The target was a type II toxin-antitoxin system RelE/ParE family toxin from bacteria.

Target sequence: MKKKAIYYEDRRNRRPVEKFINGFELKIKAKVLARIEFLEGRWQELRRPYVDALQEGLYELRVIFSGNQIRVIYAYMFSDYIVLLHGIIKKTREVPQEDMLKAKNRMNDFQMRFREGRIKLPKIE

Starting nanobody (VHH), numbered sequentially along its chain: QVQLQESGGGLVQAGGSLRLSCAVSGSAVSNNFMDWYRQAPGKQRELVASLLISGLALYADSVKGRFTITRDNAKNTVYLQMNSLKPEDTAVYYCHAWVLPPYGPRDFEEYWGQGTQVTVSS

In silico complex, binder last:
Amino acid sequence: MKKKAIYYEDRRNRRPVEKFINGFELKIKAKVLARIEFLEGRWQELRRPYVDALQEGLYELRVIFSGNQIRVIYAYMFSDYIVLLHGIIKKTREVPQEDMLKAKNRMNDFQMRFREGRIKLPKIE
Amino acid sequence: QVQLQESGGGLVQAGGSLRLSCAVSGSAVSNNFMDWYRQAPGKQRELVASLLISGLALYADSVKGRFTITRDNAKNTVYLQMNSLKPEDTAVYYCHAWVLPPYGPRDFEEYWGQGTQVTVSS
Repeated sequence: MKKKAIYYEDRRNRRPVEKFINGFELKIKAKVLARIEFLEGRWQELRRPYVDALQEGLYELRVIFSGNQIRVIYAYMFSDYIVLLHGIIKKTREVPQEDMLKAKNRMNDFQMRFREGRIKLPKIE
Repeated sequence: QVQLQESGGGLVQAGGSLRLSCAVSGSAVSNNFMDWYRQAPGKQRELVASLLISGLALYADSVKGRFTITRDNAKNTVYLQMNSLKPEDTAVYYCHAWVLPPYGPRDFEEYWGQGTQVTVSS
């Protein structure tokens, strides 16, 4: 069963993960986007080291490229969606607590606004 | 075993067009992330175009508007249409695939073709 990846959007309509991805050179951007598409189609099949469960419903998508450790923190939300919450580049094994907190706050913000009827989800085809 | 075979390279005058083909065996192109890379003499191999499973195409700035990546699922082939060719497009062009095998490793595996030479004369 396929899910749709969407970007977290803050109250000022900014999309931090989209900006993060668009900041990469073409080769890296293509690989990150390819991994997101793979996640959409095969989310039930993915395991370590490509994804990992973090805490409190957060997950990380791992993209390794030329020594760069790219992480996209995401959550399964709204039944059929994968919400991309926060992107980081790191050289350590663990996601720093400040990045975890940022992702958690974004997840809670988006959930709250969805319950308030303030989020319009794109159609799944 | 996944195999990629390029064809369609050759000598062409500046302003001309060529279409490169990449025949794929051992995997369906519709399930793969397909790329074209090129390597000019004395330079590093660079990504030229990428075609995602969704059909989204990405291009290097140097070829946007001139090159088009497509696939034909029935022929299991990926194409690179190259228009308005310039001498700086002269390179060996490589087909490249990211394939997730149905069994074994749970990451994409990279496969490369042998390359096809494109020479653009002024």

All structures and binding effects described here are model predictions, and experiments might show otherwise.

## Variant 1: position 106

The edit changed arginine 106 to leucine in the binder's CDR3 loop, where the arginine had rested against target Tyr50. With this edit, predicted binding improved, and the variant became the parent sequence.

Leu106 lay against target Phe38 and Leu46 and made a backbone hydrogen bond to Tyr50, while binder Leu58 gained contact with target Leu33. Leucine probably suited this nonpolar patch better than a charged side chain did.

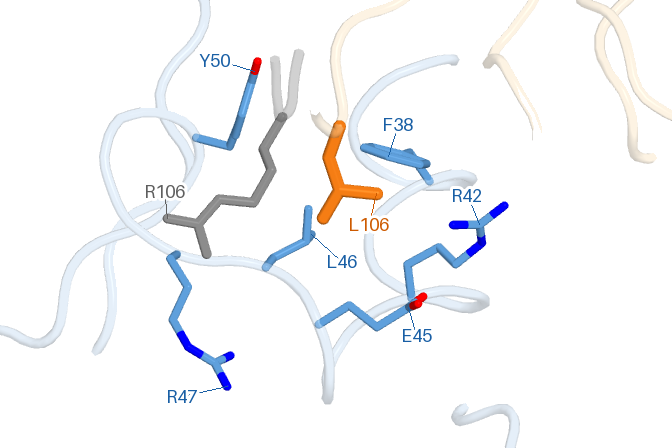
Arginine 106 (gray) to leucine (orange), with target Phe38, Leu46, Tyr50 and their neighbors in blue. Throughout, dashed lines are the polar contacts of just the one model drawn; the text goes by what most predictions agree on, which may be fewer bonds.

## Variant 2: position 101

The edit, proline 101 to isoleucine, replaced a CDR3 residue that had no lasting contact with the target. Against the parent sequence, it likely lost on predicted binding and was dropped.

Ile101 found no regular partner either, although binder Asp107 now touched target Tyr50. The contacts did not explain the loss. Proline restricts the backbone and may have helped shape this version of the loop.

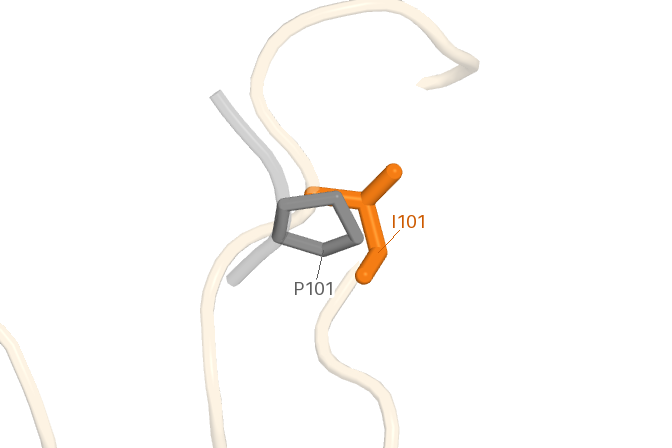
Proline 101 to isoleucine, with no target residue near enough to draw.

## Variant 3: position 100

Changing leucine 100 to glycine removed a CDR3 side chain that had leaned on target Phe38. The resulting binder was predicted to be looser than the parent sequence, so Leu100 stayed.

Gly100 made no sustained contact, though binder Leu58 picked up target Leu26. The likely cost was lost nonpolar contact with the Phe38 ring, perhaps compounded by a more flexible backbone.

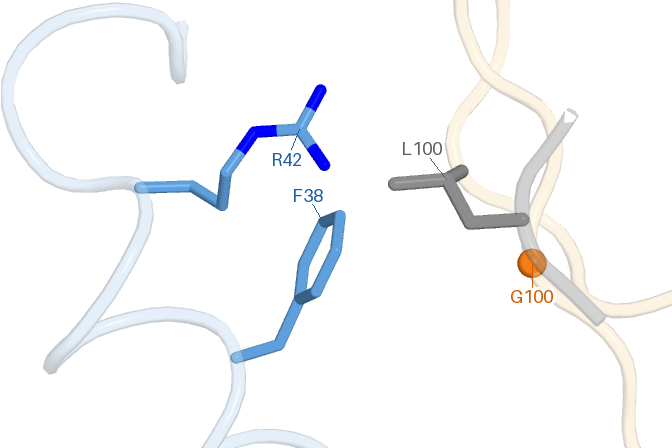
Leucine 100 to glycine, beside target Phe38 and Arg42.

## Variant 4: positions 53, 58 and 106

This variant combined isoleucine 53 to phenylalanine and leucine 58 to valine in CDR2 with leucine 106 to serine in CDR3. Ile53 had made a backbone hydrogen bond to target Glu37, and Leu58 had touched target Ala30 and Leu33. Leu106 had met target Phe38, Leu46 and Tyr50. Predicted engagement of the target waned sharply, and all three edits were discarded.

The variant could not be placed reliably on the target. Shrinking two nonpolar side chains may have contributed, but no single edit could be blamed.

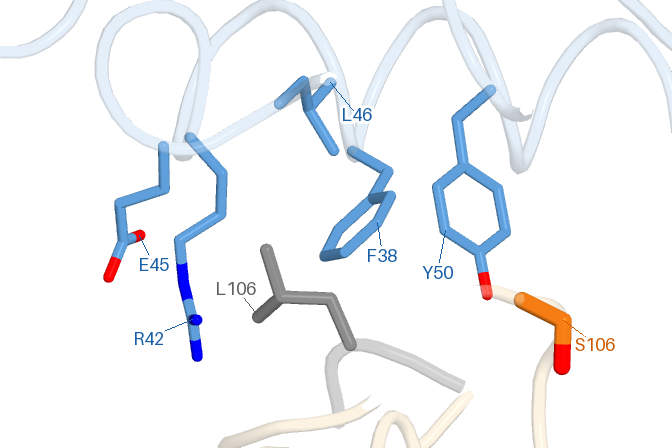
Leucine 106 to serine, with the variant laid onto the earlier pose near target Phe38, Leu46 and Tyr50.

## Variant 5: position 33

The edit was phenylalanine 33 to tryptophan in CDR1, where the old ring had touched target Ala34 and Glu37. In the prediction, the variant looked like neither a better nor a worse binder than the parent sequence, which was retained.

Trp33 covered target Ala30, Lys31 and Ala34. Binder Leu52 also reached target Ala34, and binder Asp107 met target Tyr50. The larger ring seemed to exchange one part of the helix for another without net benefit.

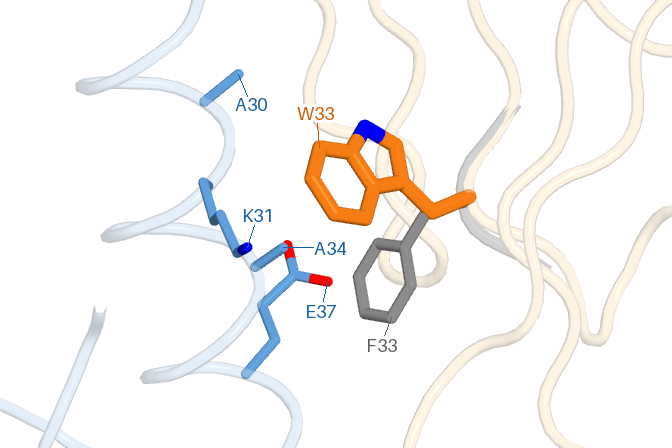
Phenylalanine 33 to tryptophan, with target Ala30, Lys31, Ala34 and Glu37.

## Variant 6: position 52

The edit changed leucine 52 to asparagine in CDR2, where the leucine had sat against target Leu33 and Glu37. It rendered the modelled binder far less sticky toward the target and was rejected.

No dependable arrangement of the complex emerged. Asparagine is close to leucine in size but polar, so the loss suggested that this site needed a hydrophobic side chain.

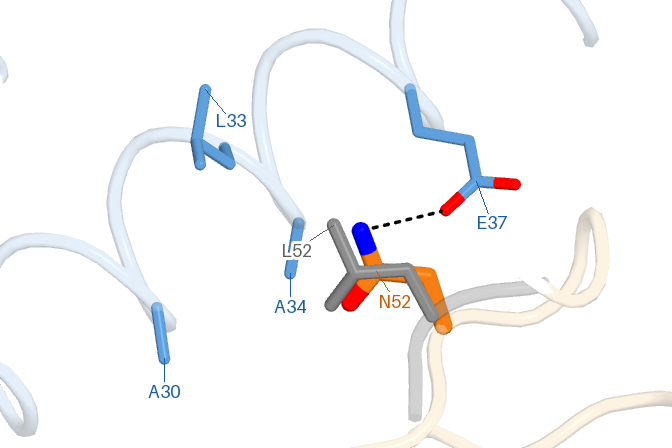
Leucine 52 to asparagine, near target Ala30, Leu33, Ala34 and Glu37.

## Variant 7: position 108

The edit, phenylalanine 108 to glutamate, replaced a CDR3 ring that had touched target Phe38. With glutamate there, predicted binding improved greatly, and this variant became the parent sequence.

Glu108 lay along target Lys31 and formed a salt bridge with it. Binder Trp98 and Leu100 both gained contact with target Ala34, and binder Ser54 closed against target Glu37 as binder Phe33 left it. Pairing opposite charges probably drove the gain and may have seated the binder better along the helix.

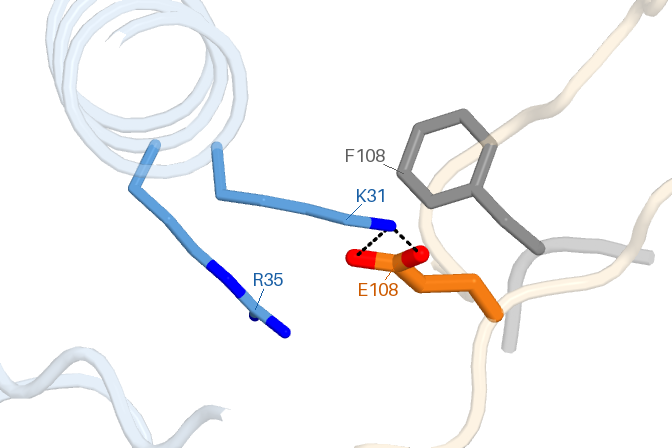
Phenylalanine 108 to glutamate, with the old binder laid onto the new pose beside target Lys31 and Arg35.

## Variant 8: position 108

Changing glutamate 108 to tyrosine put a neutral ring in place of the acid paired with target Lys31. Against the parent sequence, the variant lost heavily on predicted binding, so Glu108 was kept.

Tyr108 rested on target Arg35 instead. The salt bridge vanished, as did the packing that binder Ser54, Trp98 and Leu100 had just gained. A polar hydroxyl apparently could not stand in for a negative charge.

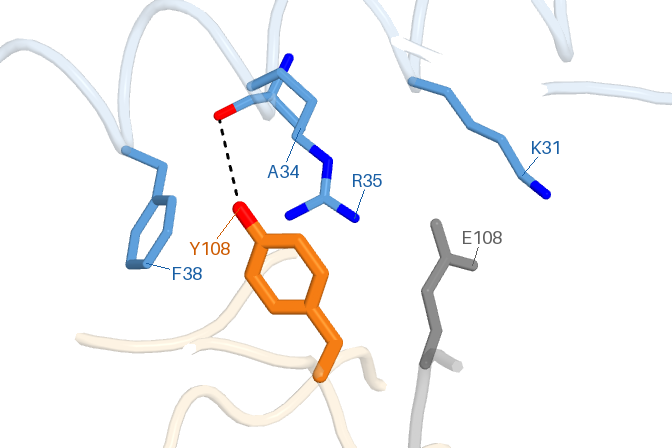
Glutamate 108 to tyrosine, with target Lys31, Ala34, Arg35 and Phe38.

## Variant 9: position 108

The edit glutamate 108 to methionine swapped the partner of target Lys31 for a flexible, uncharged chain. This binder was computed to be far looser than the parent sequence and was set aside.

Met108 also settled on target Arg35, and the same supporting contacts disappeared. Binder Phe33 regained target Glu37, and binder Leu106 regained target Leu46 and a backbone hydrogen bond to Tyr50, but these did not compensate. Since methionine is roughly as long as glutamate, the result pointed to charge as the deciding property.

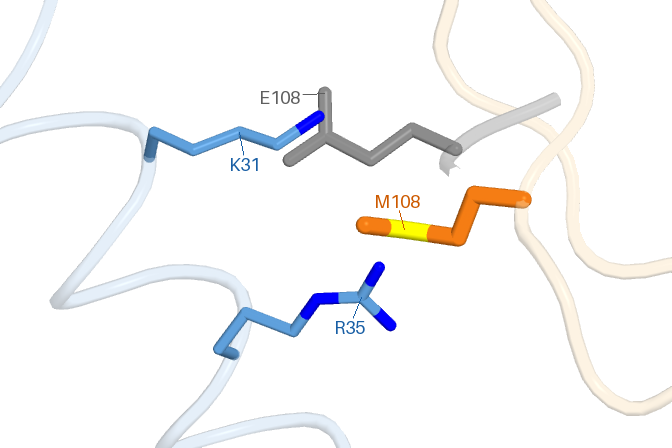
Glutamate 108 to methionine, with the old binder laid onto the new pose near target Lys31 and Arg35.

## Variant 10: position 52

The edit was leucine 52 to tyrosine, at the CDR2 site touching target Leu33 and Glu37. Modelled engagement of the target fell steeply, and Leu52 remained.

Tyr52 spread across target Ala30, Leu33, Ala34 and Glu37 and hydrogen-bonded to the Ala30 backbone. Elsewhere, however, binder Leu47 lost target Lys27, binder Leu100 lost target Ala34, and binder Gly104 lost its backbone hydrogen bond to target Tyr50. The bulky ring may have made room for itself by displacing the rest of the interface.

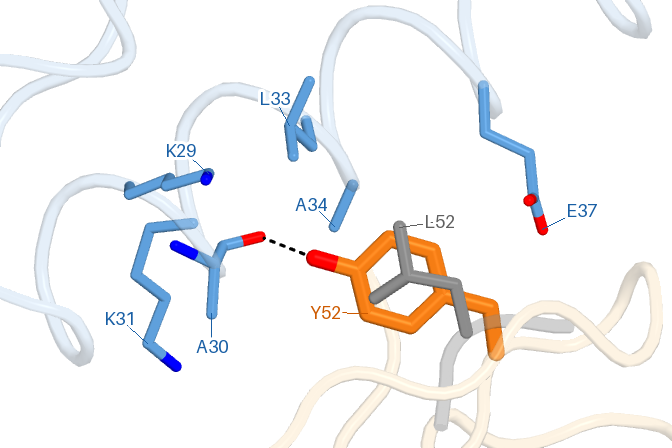
Leucine 52 to tyrosine, among target residues including Ala30, Leu33, Ala34 and Glu37.

## Variant 11: positions 33, 102 and 105

Three edits came together: phenylalanine 33 to asparagine in CDR1, and proline 102 to isoleucine and proline 105 to lysine in CDR3. Phe33 had touched target Ala34, Pro102 had grazed target Phe38 and Arg42, and Pro105 had made a backbone hydrogen bond to target Tyr50. The variant looked like a better binder in the prediction and became the parent sequence.

Ile102 made fuller contact with target Phe38 and Arg42, whereas Asn33 only brushed target Ala34 and Lys105 scarcely reached target Tyr50. Binder Leu52 gained target Ala34 and binder Pro101 gained target Tyr50, while binder Leu106 left target Arg35, Pro49 and Tyr50. Removing two prolines probably reshaped CDR3, but this variant could not apportion the credit.

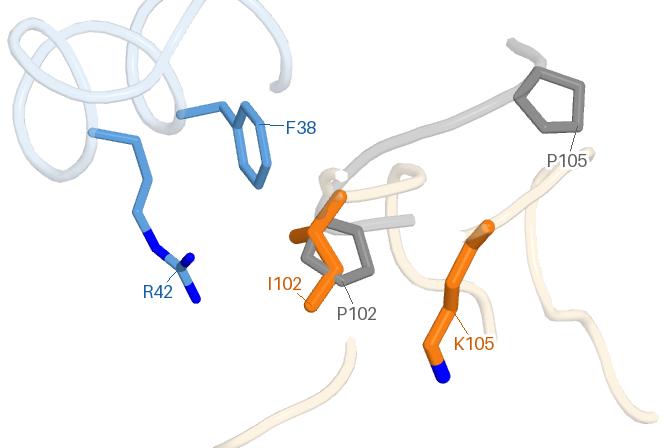
Proline 102 to isoleucine and proline 105 to lysine, with target Phe38 and Arg42.

## Variant 12: position 106

The edit leucine 106 to arginine restored the starting residue at a CDR3 site that now lacked stable contact. It left the modelled binder no more or less sticky toward the target, and Leu106 was retained.

Arg106 was equally unengaged. Leucine's earlier advantage presumably applied only when the loop presented it to the target.

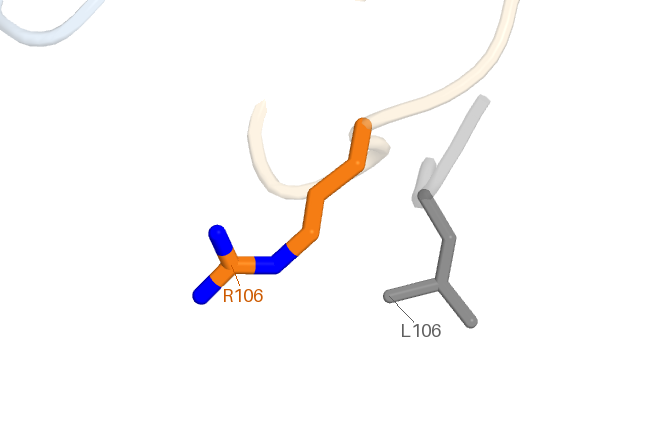
Leucine 106 to arginine, with no target residue close enough to show.

## Variant 13: position 100

The edit changed leucine 100 to methionine in CDR3, where the leucine now touched target Ala34, Arg35 and Phe38. With methionine, predicted binding held steady, and the parent sequence stood.

Met100 kept target Arg35 and Phe38 but not Ala34. Read alongside the glycine result, this suggested that the site needed nonpolar bulk but tolerated some variation in shape.

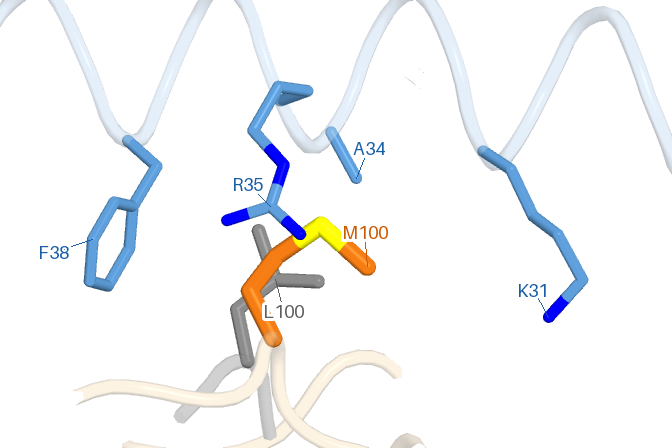
Leucine 100 to methionine, beside target Lys31, Ala34, Arg35 and Phe38.

## Variant 14: position 58

The edit, leucine 58 to isoleucine, moved the branch point of a CDR2 side chain lying on target Ala30 and Leu33. Against the parent sequence, it likely tied on predicted binding and was not adopted.

Ile58 kept those partners and added target Leu26 and Lys29, while binder Trp98 reached target Ala30. The wider contact brought no evident gain, perhaps because the two isomers buried similar nonpolar surface.

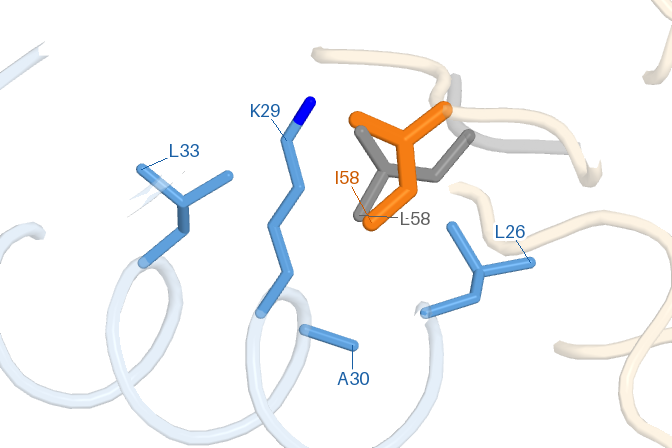
Leucine 58 to isoleucine, with target Leu26, Lys29, Ala30 and Leu33.

## Variant 15: position 102

Changing isoleucine 102 to proline reversed one edit of variant 11, at the CDR3 site against target Phe38 and Arg42. The binder was predicted to be on par with the parent sequence, and Ile102 stayed.

Pro102 made a backbone hydrogen bond to target Tyr50, while binder Pro101 lost contact with that residue. Ile102 thus appeared dispensable for the earlier gain, although the effects of binder Asn33 and Lys105 remained unseparated.

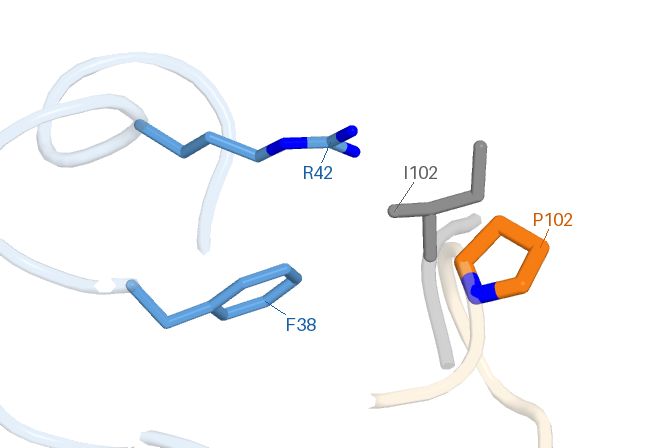
Isoleucine 102 to proline, near target Phe38 and Arg42.

## Variant 16: position 101

The edit proline 101 to isoleucine recurred, this time in a CDR3 whose Pro101 rested on target Tyr50. Predicted engagement of the target intensified, and the edit was kept.

Ile101 only skimmed target Phe38, but binder Leu106 returned to target Arg35 and Phe38 and made a backbone hydrogen bond to Tyr50. Binder Leu52 lost target Ala34. The benefit was probably indirect, arising from a change in loop shape. The edits accumulated since variant 2 may explain why the same change now had the opposite effect.

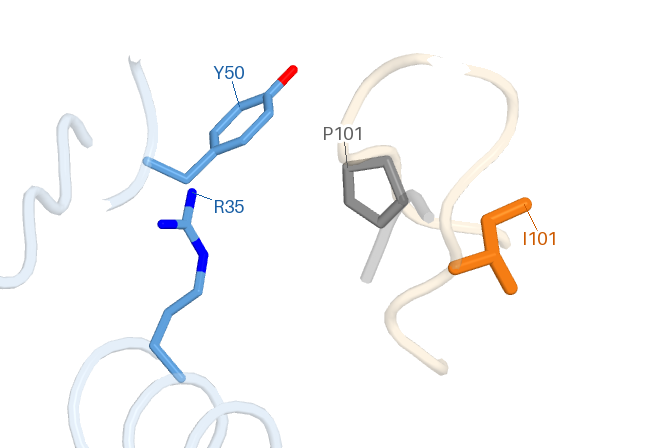
Proline 101 to isoleucine, with target Arg35 and Tyr50.

## The resulting design

Variant 16 was the best overall, with a confidently modelled interface and far better predicted binding than the start. It carried the new residues Asn33, Ile101, Ile102, Lys105, Leu106 and Glu108.

Final sequence: QVQLQESGGGLVQAGGSLRLSCAVSGSAVSNNNMDWYRQAPGKQRELVASLLISGLALYADSVKGRFTITRDNAKNTVYLQMNSLKPEDTAVYYCHAWVLIIYGKLDEEEYWGQGTQVTVSS

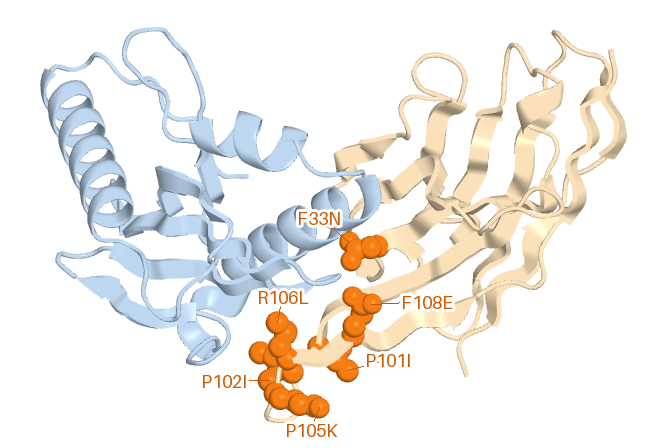
The whole final complex, with the target pale blue, the binder pale orange and side chains that differ from the start as orange spheres.

The predictions favored a largely nonpolar binding face with one well-placed negative charge, binder Glu108 opposite target Lys31. In CDR2, they favored medium aliphatic side chains: Leu52 against target Leu33 and Glu37, and leucine or isoleucine at position 58 against target Ala30 and Leu33. In CDR3, they favored leucine or methionine at position 100 against target Phe38, and a loop shape that brought Leu106 to target Arg35, Phe38 and Tyr50.

Other binder residues supported the interface but were never varied: framework Leu47 on target Leu26 and Lys27, Ser54 hydrogen-bonded to target Glu37, and Trp98 on target Lys31 and Ala34. Binder positions 33 and 102 appeared tolerant of change.

The predictions disfavored the uncharged residues tried at binder position 108, a small polar or bulky aromatic residue at 52, and glycine at 100. They favored replacing the proline at 101 only after the surrounding sequence had changed.